# A helical minibinder against *Homalodisca vitripennis* gelsolin

An arginine on a strand of the target does double duty in the starting model: it lies against a binder phenylalanine and hydrogen-bonds to the binder's backbone. Much of the remaining site is helical, mixing hydrophobic side chains with acidic ones. The target is gelsolin, cytoplasmic-like isoform X1, from *Homalodisca vitripennis*, and the sequence may cover just one domain.

Target sequence: MENSTENSAPAQSSSGDCVIEEDPQQLEEDVKKVYKKNMTASTAPPVDPAFRVVSKTASAFLIWRIENLKVVPVPKDQYGFFYEGDSYIIYAASEYGKYIGPGMKSQEVKGRLEMHIHFWLGSATSQDESAIAAYKSVELDDYLSGSPVQHREVQGRESARFLAYFKNGIR

The 78-residue starting binder: MFSKDDFFQIFIPFVHNFYKILNAEDQFKLFIAFANGNYEEIVELLMQYKDEFSEEQLKILKKLKRVAKKLDKEKKKQ

This is the structural model for those sequences.
Amino acid sequence: MENSTENSAPAQSSSGDCVIEEDPQQLEEDVKKVYKKNMTASTAPPVDPAFRVVSKTASAFLIWRIENLKVVPVPKDQYGFFYEGDSYIIYAASEYGKYIGPGMKSQEVKGRLEMHIHFWLGSATSQDESAIAAYKSVELDDYLSGSPVQHREVQGRESARFLAYFKNGIR
Amino acid sequence: MFSKDDFFQIFIPFVHNFYKILNAEDQFKLFIAFANGNYEEIVELLMQYKDEFSEEQLKILKKLKRVAKKLDKEKKKQ
């Protein structure tokens, strides 16, 4: 019963290595090698009309809410208010190093546009609305040719990036 | 070390490119699981359609399955 070989050094030693530990960067590269088909076809997929305001070349900060299984724009004066019974989609795109958040002015960008899509799930949102938020986030990503980084945001466990958009906090 | 956030970022492009292989009912299940962060469930749904994948794609899907299972086991230790 007793195991007398006590070697509890932290994983910093070089004895074992990544036999089962997939390197996140290597796995990401492996995935990228195998997925470029349906997204790079000559025909652009259809996009929900609510997303047609999204410019592929302009900075933007846009929020939508799922209402009755539809993507509905949130009024600008309500940005930063997230109801726990709802699910939301947030598109944030800016030039590197520029402000991004409520009140930012959309502008054409000559350089690289850094794009992020977040879907935010309230603690009391329904399964149907949360599934629609996730699906519509993939649809927007597809429309943007896979350029955005997607983020799953759960109420109370939001990412630092998401929270940083709202300098006065979210409500 | 692999976090769930690292896995999500790697997993998204795979889901994005392949979810349409599933029938409509399984797509709905996939997006419920996606919204809930149940990534092992998504991989299992995709594995039901393994004959629709190339050999190279299956190798990646199997790696994703291993990582998803490991992350799930770490949750159960709590």

All structures and outcomes here are computed rather than measured, with each effect read from a comparison of predicted interfaces. Every variant is built on the best design so far and judged against it.

## The helical faces of the site

Binder Phe34, in helix 2, rests against target Phe119 and Ala134. With Phe34→Met, predicted binding is essentially unchanged, and the mutation is not kept. Methionine holds on to Ala134 but not Phe119, so the ring appears dispensable.

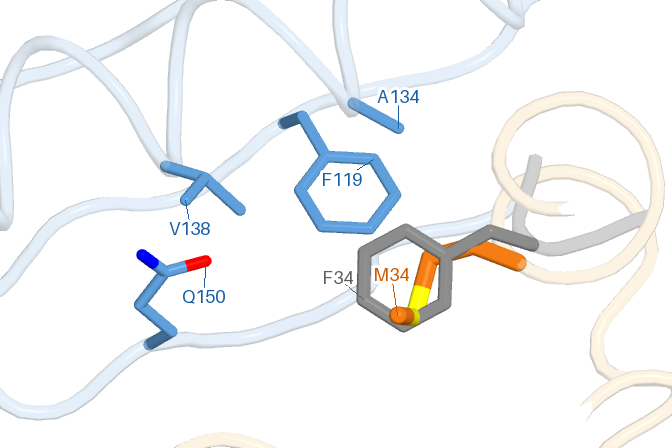
Phe34→Met beside target Phe119 and Ala134, with the old side chain gray, the new one orange and target residues blue. Only one of the repeated predictions is pictured each time, with dashes for its possible hydrogen bonds; the text follows the consensus of the predictions, so the two can differ.

Lys63→Met changes a helix 4 residue that touches target Glu22 and Leu27 and forms a salt bridge with Asp30. This variant is predicted to bind far more weakly. Methionine retains only Leu27, and the binder shifts on the target. A positive charge probably helps position the helix on this acidic stretch.

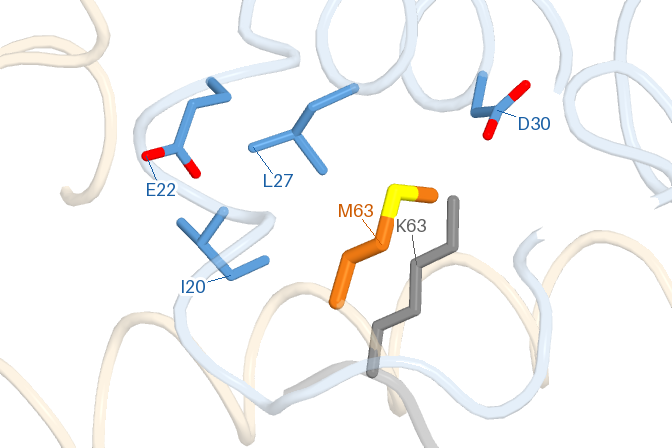
Lys63→Met with target Glu22, Leu27 and Asp30.

Back in helix 2, Phe28→Val shrinks a side chain that covers target Ala131. It comes out behind in the prediction. Valine makes no consistent contact, and binder Phe8 loses much of its hold on the strands. Valine is presumably too short to span the gap.

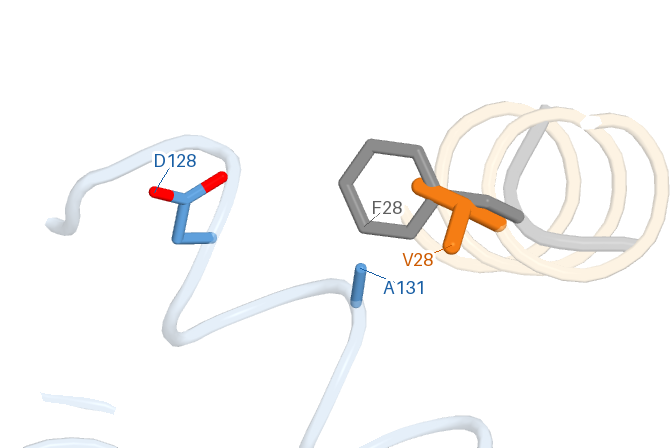
Phe28→Val with target Asp128 and Ala131.

Binder Ala35 sits against target Ser130, with its backbone hydrogen-bonded to the strand arginine, Arg152. Ala35→Glu is expected to reduce affinity sharply. The variant cannot be placed reliably, so its contacts are unknown; a long, charged side chain may simply not fit where the backbone comes so close.

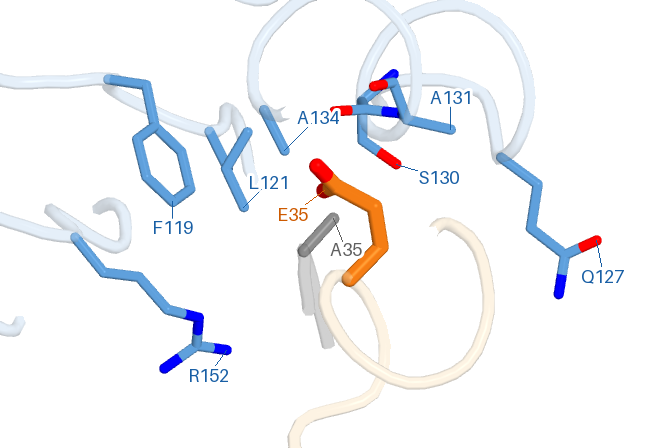
Ala35→Glu laid onto the earlier design's pose, near target Ser130, Ala131 and Arg152.

## The strands around Gln150 and the helix at Val34

In helix 1, binder Phe8 nestles among target Phe119, Gln150, His151 and Arg152. The Phe8→His variant is predicted to bind more weakly. Histidine keeps only Phe119 and Gln150, suggesting that a smaller, more polar ring covers this surface less well.

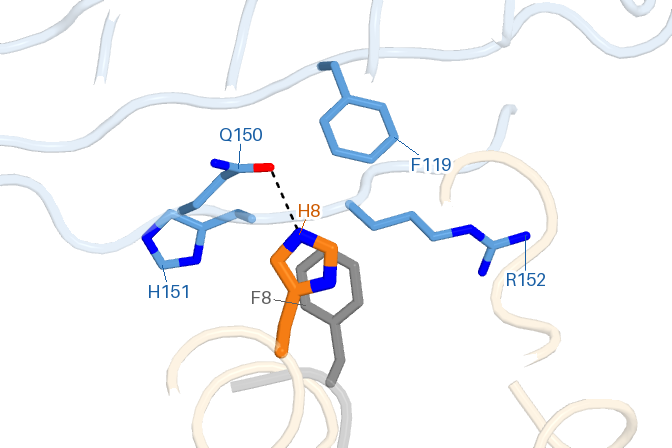
Phe8→His with target Phe119, Gln150, His151 and Arg152.

Phe8→Trp puts a larger ring among those same target residues. The prediction places it behind the starting design. Tryptophan reaches Phe119 and Arg152 but gives up Gln150 and His151. Taken with histidine, this suggests that the shape of phenylalanine matters more than aromatic character alone.

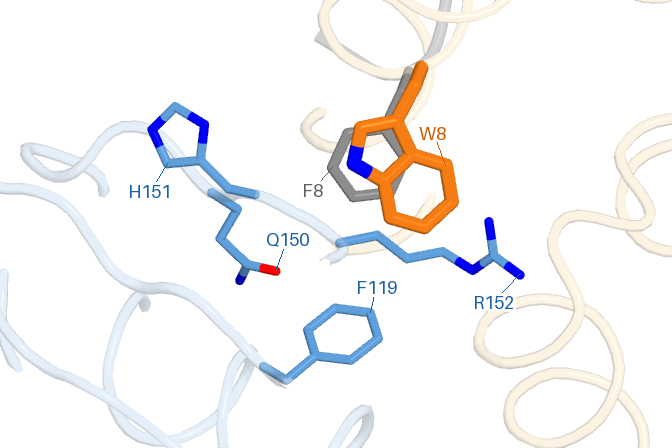
Phe8→Trp among target Phe119, Gln150, His151 and Arg152.

Next door, binder Gln9 hydrogen-bonds to the backbone of target Gln150. Gln9→Asn, which shortens it by a methylene, is expected to reduce affinity. Asparagine only grazes target Pro148 and Val149, and binder Phe8 loses contacts too. The amide apparently no longer reaches its partner.

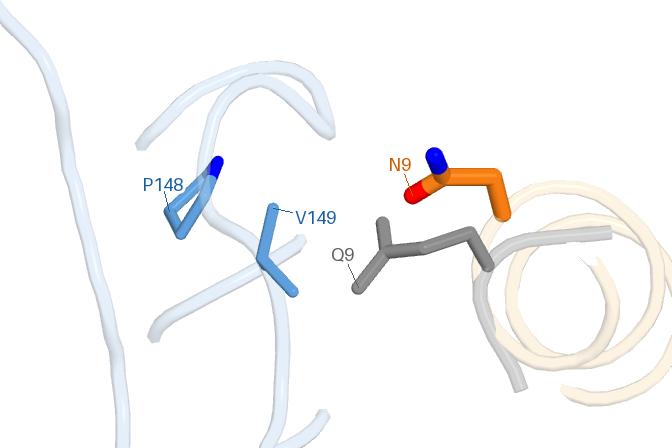
Gln9→Asn near target Pro148 and Val149, with the old binder laid onto the new pose.

Over on helix 4, Gln57→Met replaces a glutamine that leans on target Val34. The prediction hardly moves, and glutamine stays. Methionine also meets Val34, so similar length seems sufficient in this version of the interface.

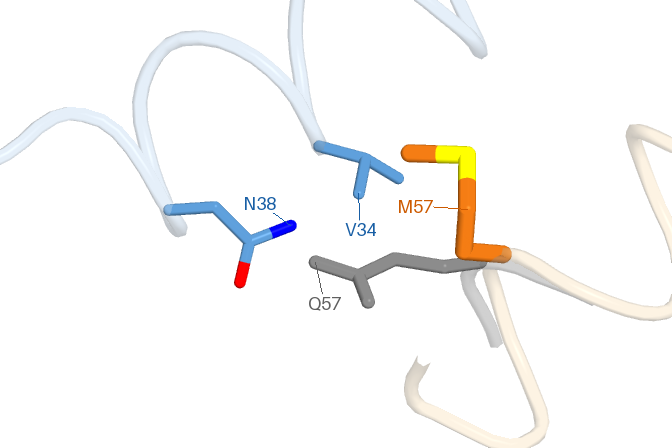
Gln57→Met with target Val34 and Asn38.

Gln9→Leu exchanges the amide that bonds to the target's Gln150 backbone for a hydrocarbon. Much weaker binding is predicted. Leucine merely brushes target Glu28 and Gln150, and contacts along the start of the binder rearrange. Position 9 probably needs both the reach and the hydrogen bonding of glutamine.

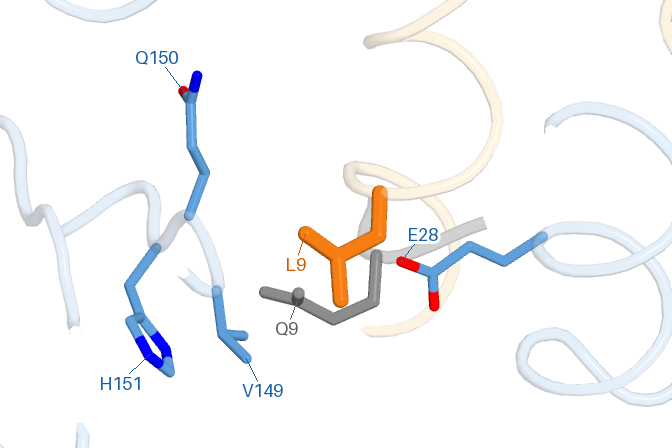
Gln9→Leu with target Glu28, Val149 and Gln150.

## The middle of binder helix 1

Phe14→Met puts a flexible chain in place of a ring that contacts target Val31. This variant is predicted to bind more tightly and becomes the best design so far. Methionine keeps Val31 and adds target Tyr35, while binder Pro13 gains Val31 and binder His16 gains a hydrogen bond to target Asp141. Some other contacts are lost, but flexibility may let the surfaces settle together better overall.

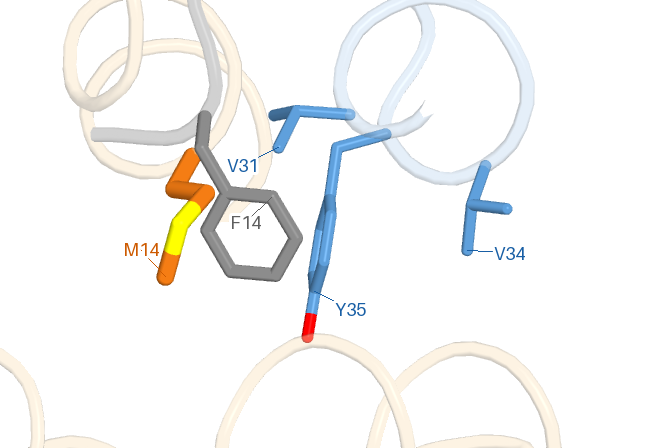
Phe14→Met with target Val31, Val34 and Tyr35.

With Met14 in place, binder His16 touches target Lys37, Val138 and Asp141 and hydrogen-bonds to Asp141, Asp142 and Gln150. His16→Lys comes out ahead in the prediction and is carried forward with Met14. Lysine stays against Val138 and forms a salt bridge with Asp141. On this acidic patch, a full positive charge seems worth more than histidine's hydrogen bonds.

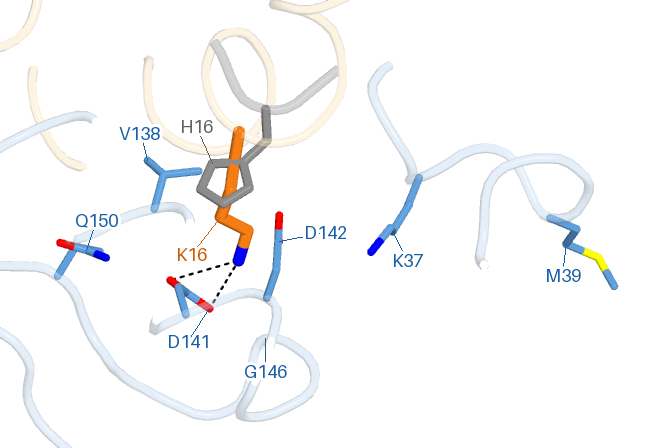
His16→Lys with target Lys37, Val138, Asp141, Asp142 and Gln150.

## Binder helix 4 and the start of helix 1

Binder Ile60 now lies against target Asp30, Val31, Val34 and Tyr35. Ile60→Phe is expected to reduce affinity. The ring loses Val31, and binder Phe8 parts from target Gln150 and His151. Extra bulk here may disturb the seating of the whole binder.

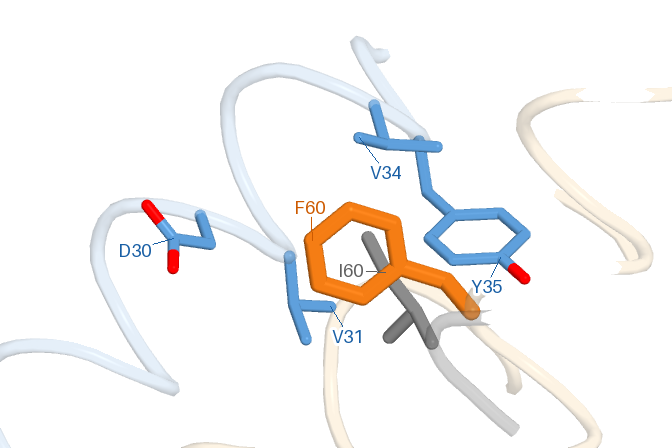
Ile60→Phe with target Asp30, Val31, Val34 and Tyr35.

In the best design so far, Gln57 contacts target Val34 and Tyr35, hydrogen-bonding through its side chain to the Val34 backbone and through its own backbone to Tyr35. Gln57→Ala falls behind in the prediction. Alanine preserves the Tyr35 interactions but loses those with Val34, which likely accounts for the cost.

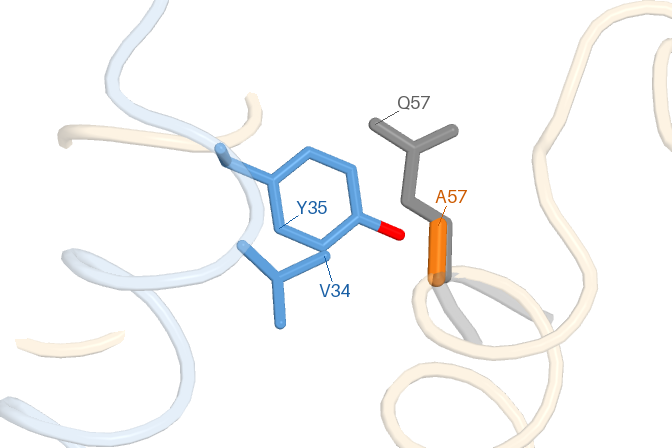
Gln57→Ala with target Val34 and Tyr35.

Asp5→Asn removes a charge from a helix 1 residue with no regular partner on the target. Predicted affinity stays about level, and the mutation is not adopted. Asparagine finds no partner either, consistent with a position outside the interface.

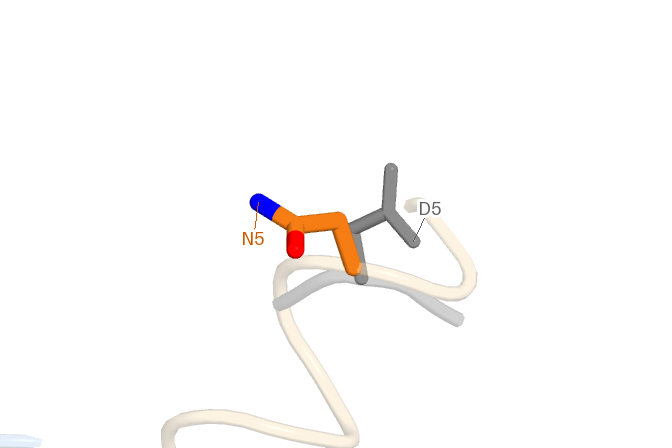
Asp5→Asn, with no target residue close enough to be drawn.

Toward the end of helix 4, Leu71→Phe enlarges a side chain that touches target Ile20. The two designs are roughly tied in the prediction, so leucine remains. The ring only skims Ile20, and this peripheral contact probably counts for little.

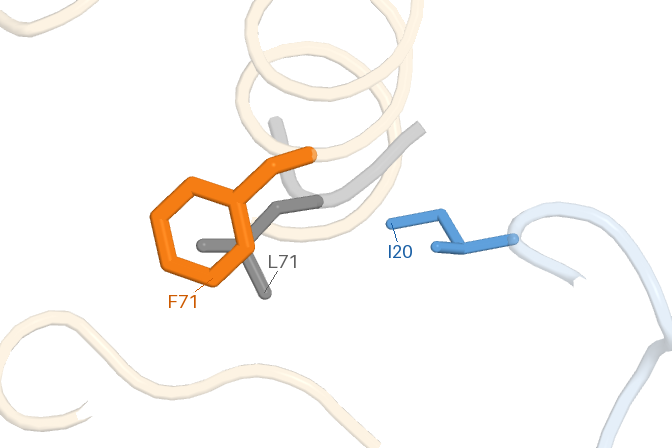
Leu71→Phe beside target Ile20.

Gln57→Phe brings a ring to the position that contacts and hydrogen-bonds with target Val34 and Tyr35. The variant is predicted to bind more weakly. Phenylalanine touches Val34 but makes neither hydrogen bond, and binder Asn17 loses its bond to the Tyr35 backbone. As with alanine, lost polar interactions are a plausible cause; methionine was tolerated earlier, before Gln57 made these bonds.

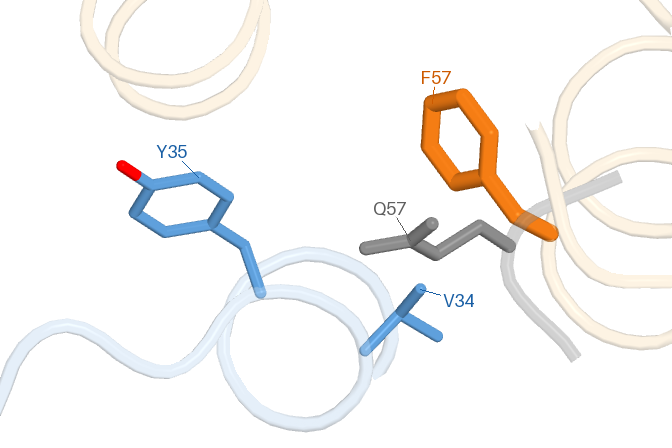
Gln57→Phe with target Val34 and Tyr35.

Its neighbor, binder Glu56, also rests on target Val34. Glu56→Phe comes out far behind in the prediction. The ring has no lasting contact, and binder Pro13 comes away from target Val31 and Lys32. Losing the Val34 contact hardly explains so large an effect.

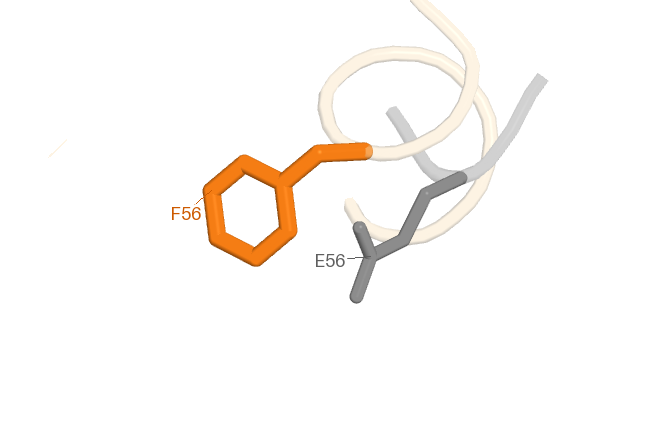
Glu56→Phe, with the old binder laid onto the new pose and no target residue close enough to be drawn.

Asp6→Asn neutralizes a helix 1 residue lying against target Pro24. No appreciable change in affinity is expected, and aspartate is retained. Asparagine only just reaches Pro24, suggesting that neither the charge nor close packing matters much here.

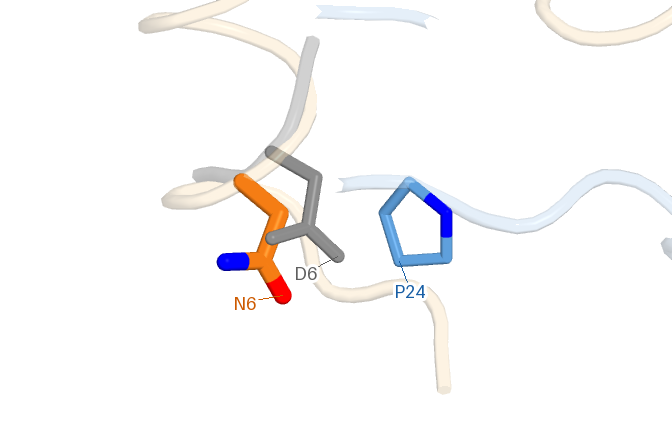
Asp6→Asn beside target Pro24.

## The interface as a whole

The best design overall carries Phe14→Met and His16→Lys. It is predicted to bind far more tightly than the starting design, and its interface is modelled with confidence.

Final sequence: MFSKDDFFQIFIPMVKNFYKILNAEDQFKLFIAFANGNYEEIVELLMQYKDEFSEEQLKILKKLKRVAKKLDKEKKKQ

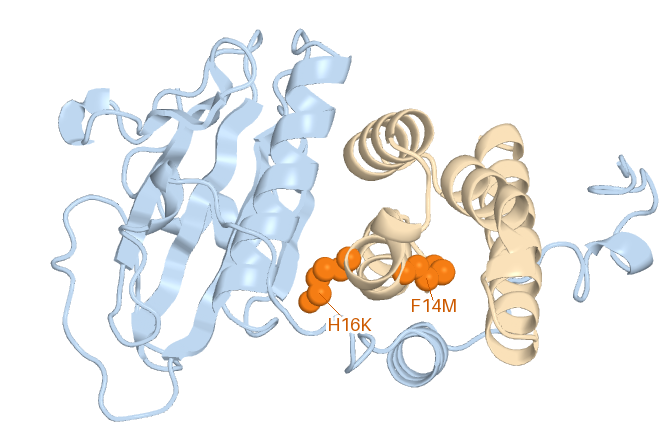
The whole final complex, with the target pale blue, the binder pale orange and the Met14 and Lys16 side chains as orange spheres.

On binder helix 1, the predictions favor phenylalanine at 8 against target Phe119 and Gln150 to Arg152, and glutamine at 9 to reach the Gln150 backbone. They prefer flexible, hydrophobic methionine at 14 against target Val31 and Tyr35, and lysine at 16 opposite Asp141. Helix 2 does best with a large hydrophobic side chain at 28 over target Ala131, and with alanine at 35, where the backbone meets Arg152.

On helix 4, they favor keeping Glu56, Gln57 and Ile60 around target Val34, with glutamine supplying hydrogen bonds and isoleucine compact packing. Lys63 also looks worth keeping, although its salt bridge belongs to the starting model and does not appear in the final one.

The predictions argue against shortening residues 9, 28 or 57, removing the amide at 9, changing the ring at 8, placing glutamate at 35, or putting phenylalanine at 56, 57 or 60. Binder positions 5, 6, 34 and 71 accept the mutations tried with little predicted gain or loss.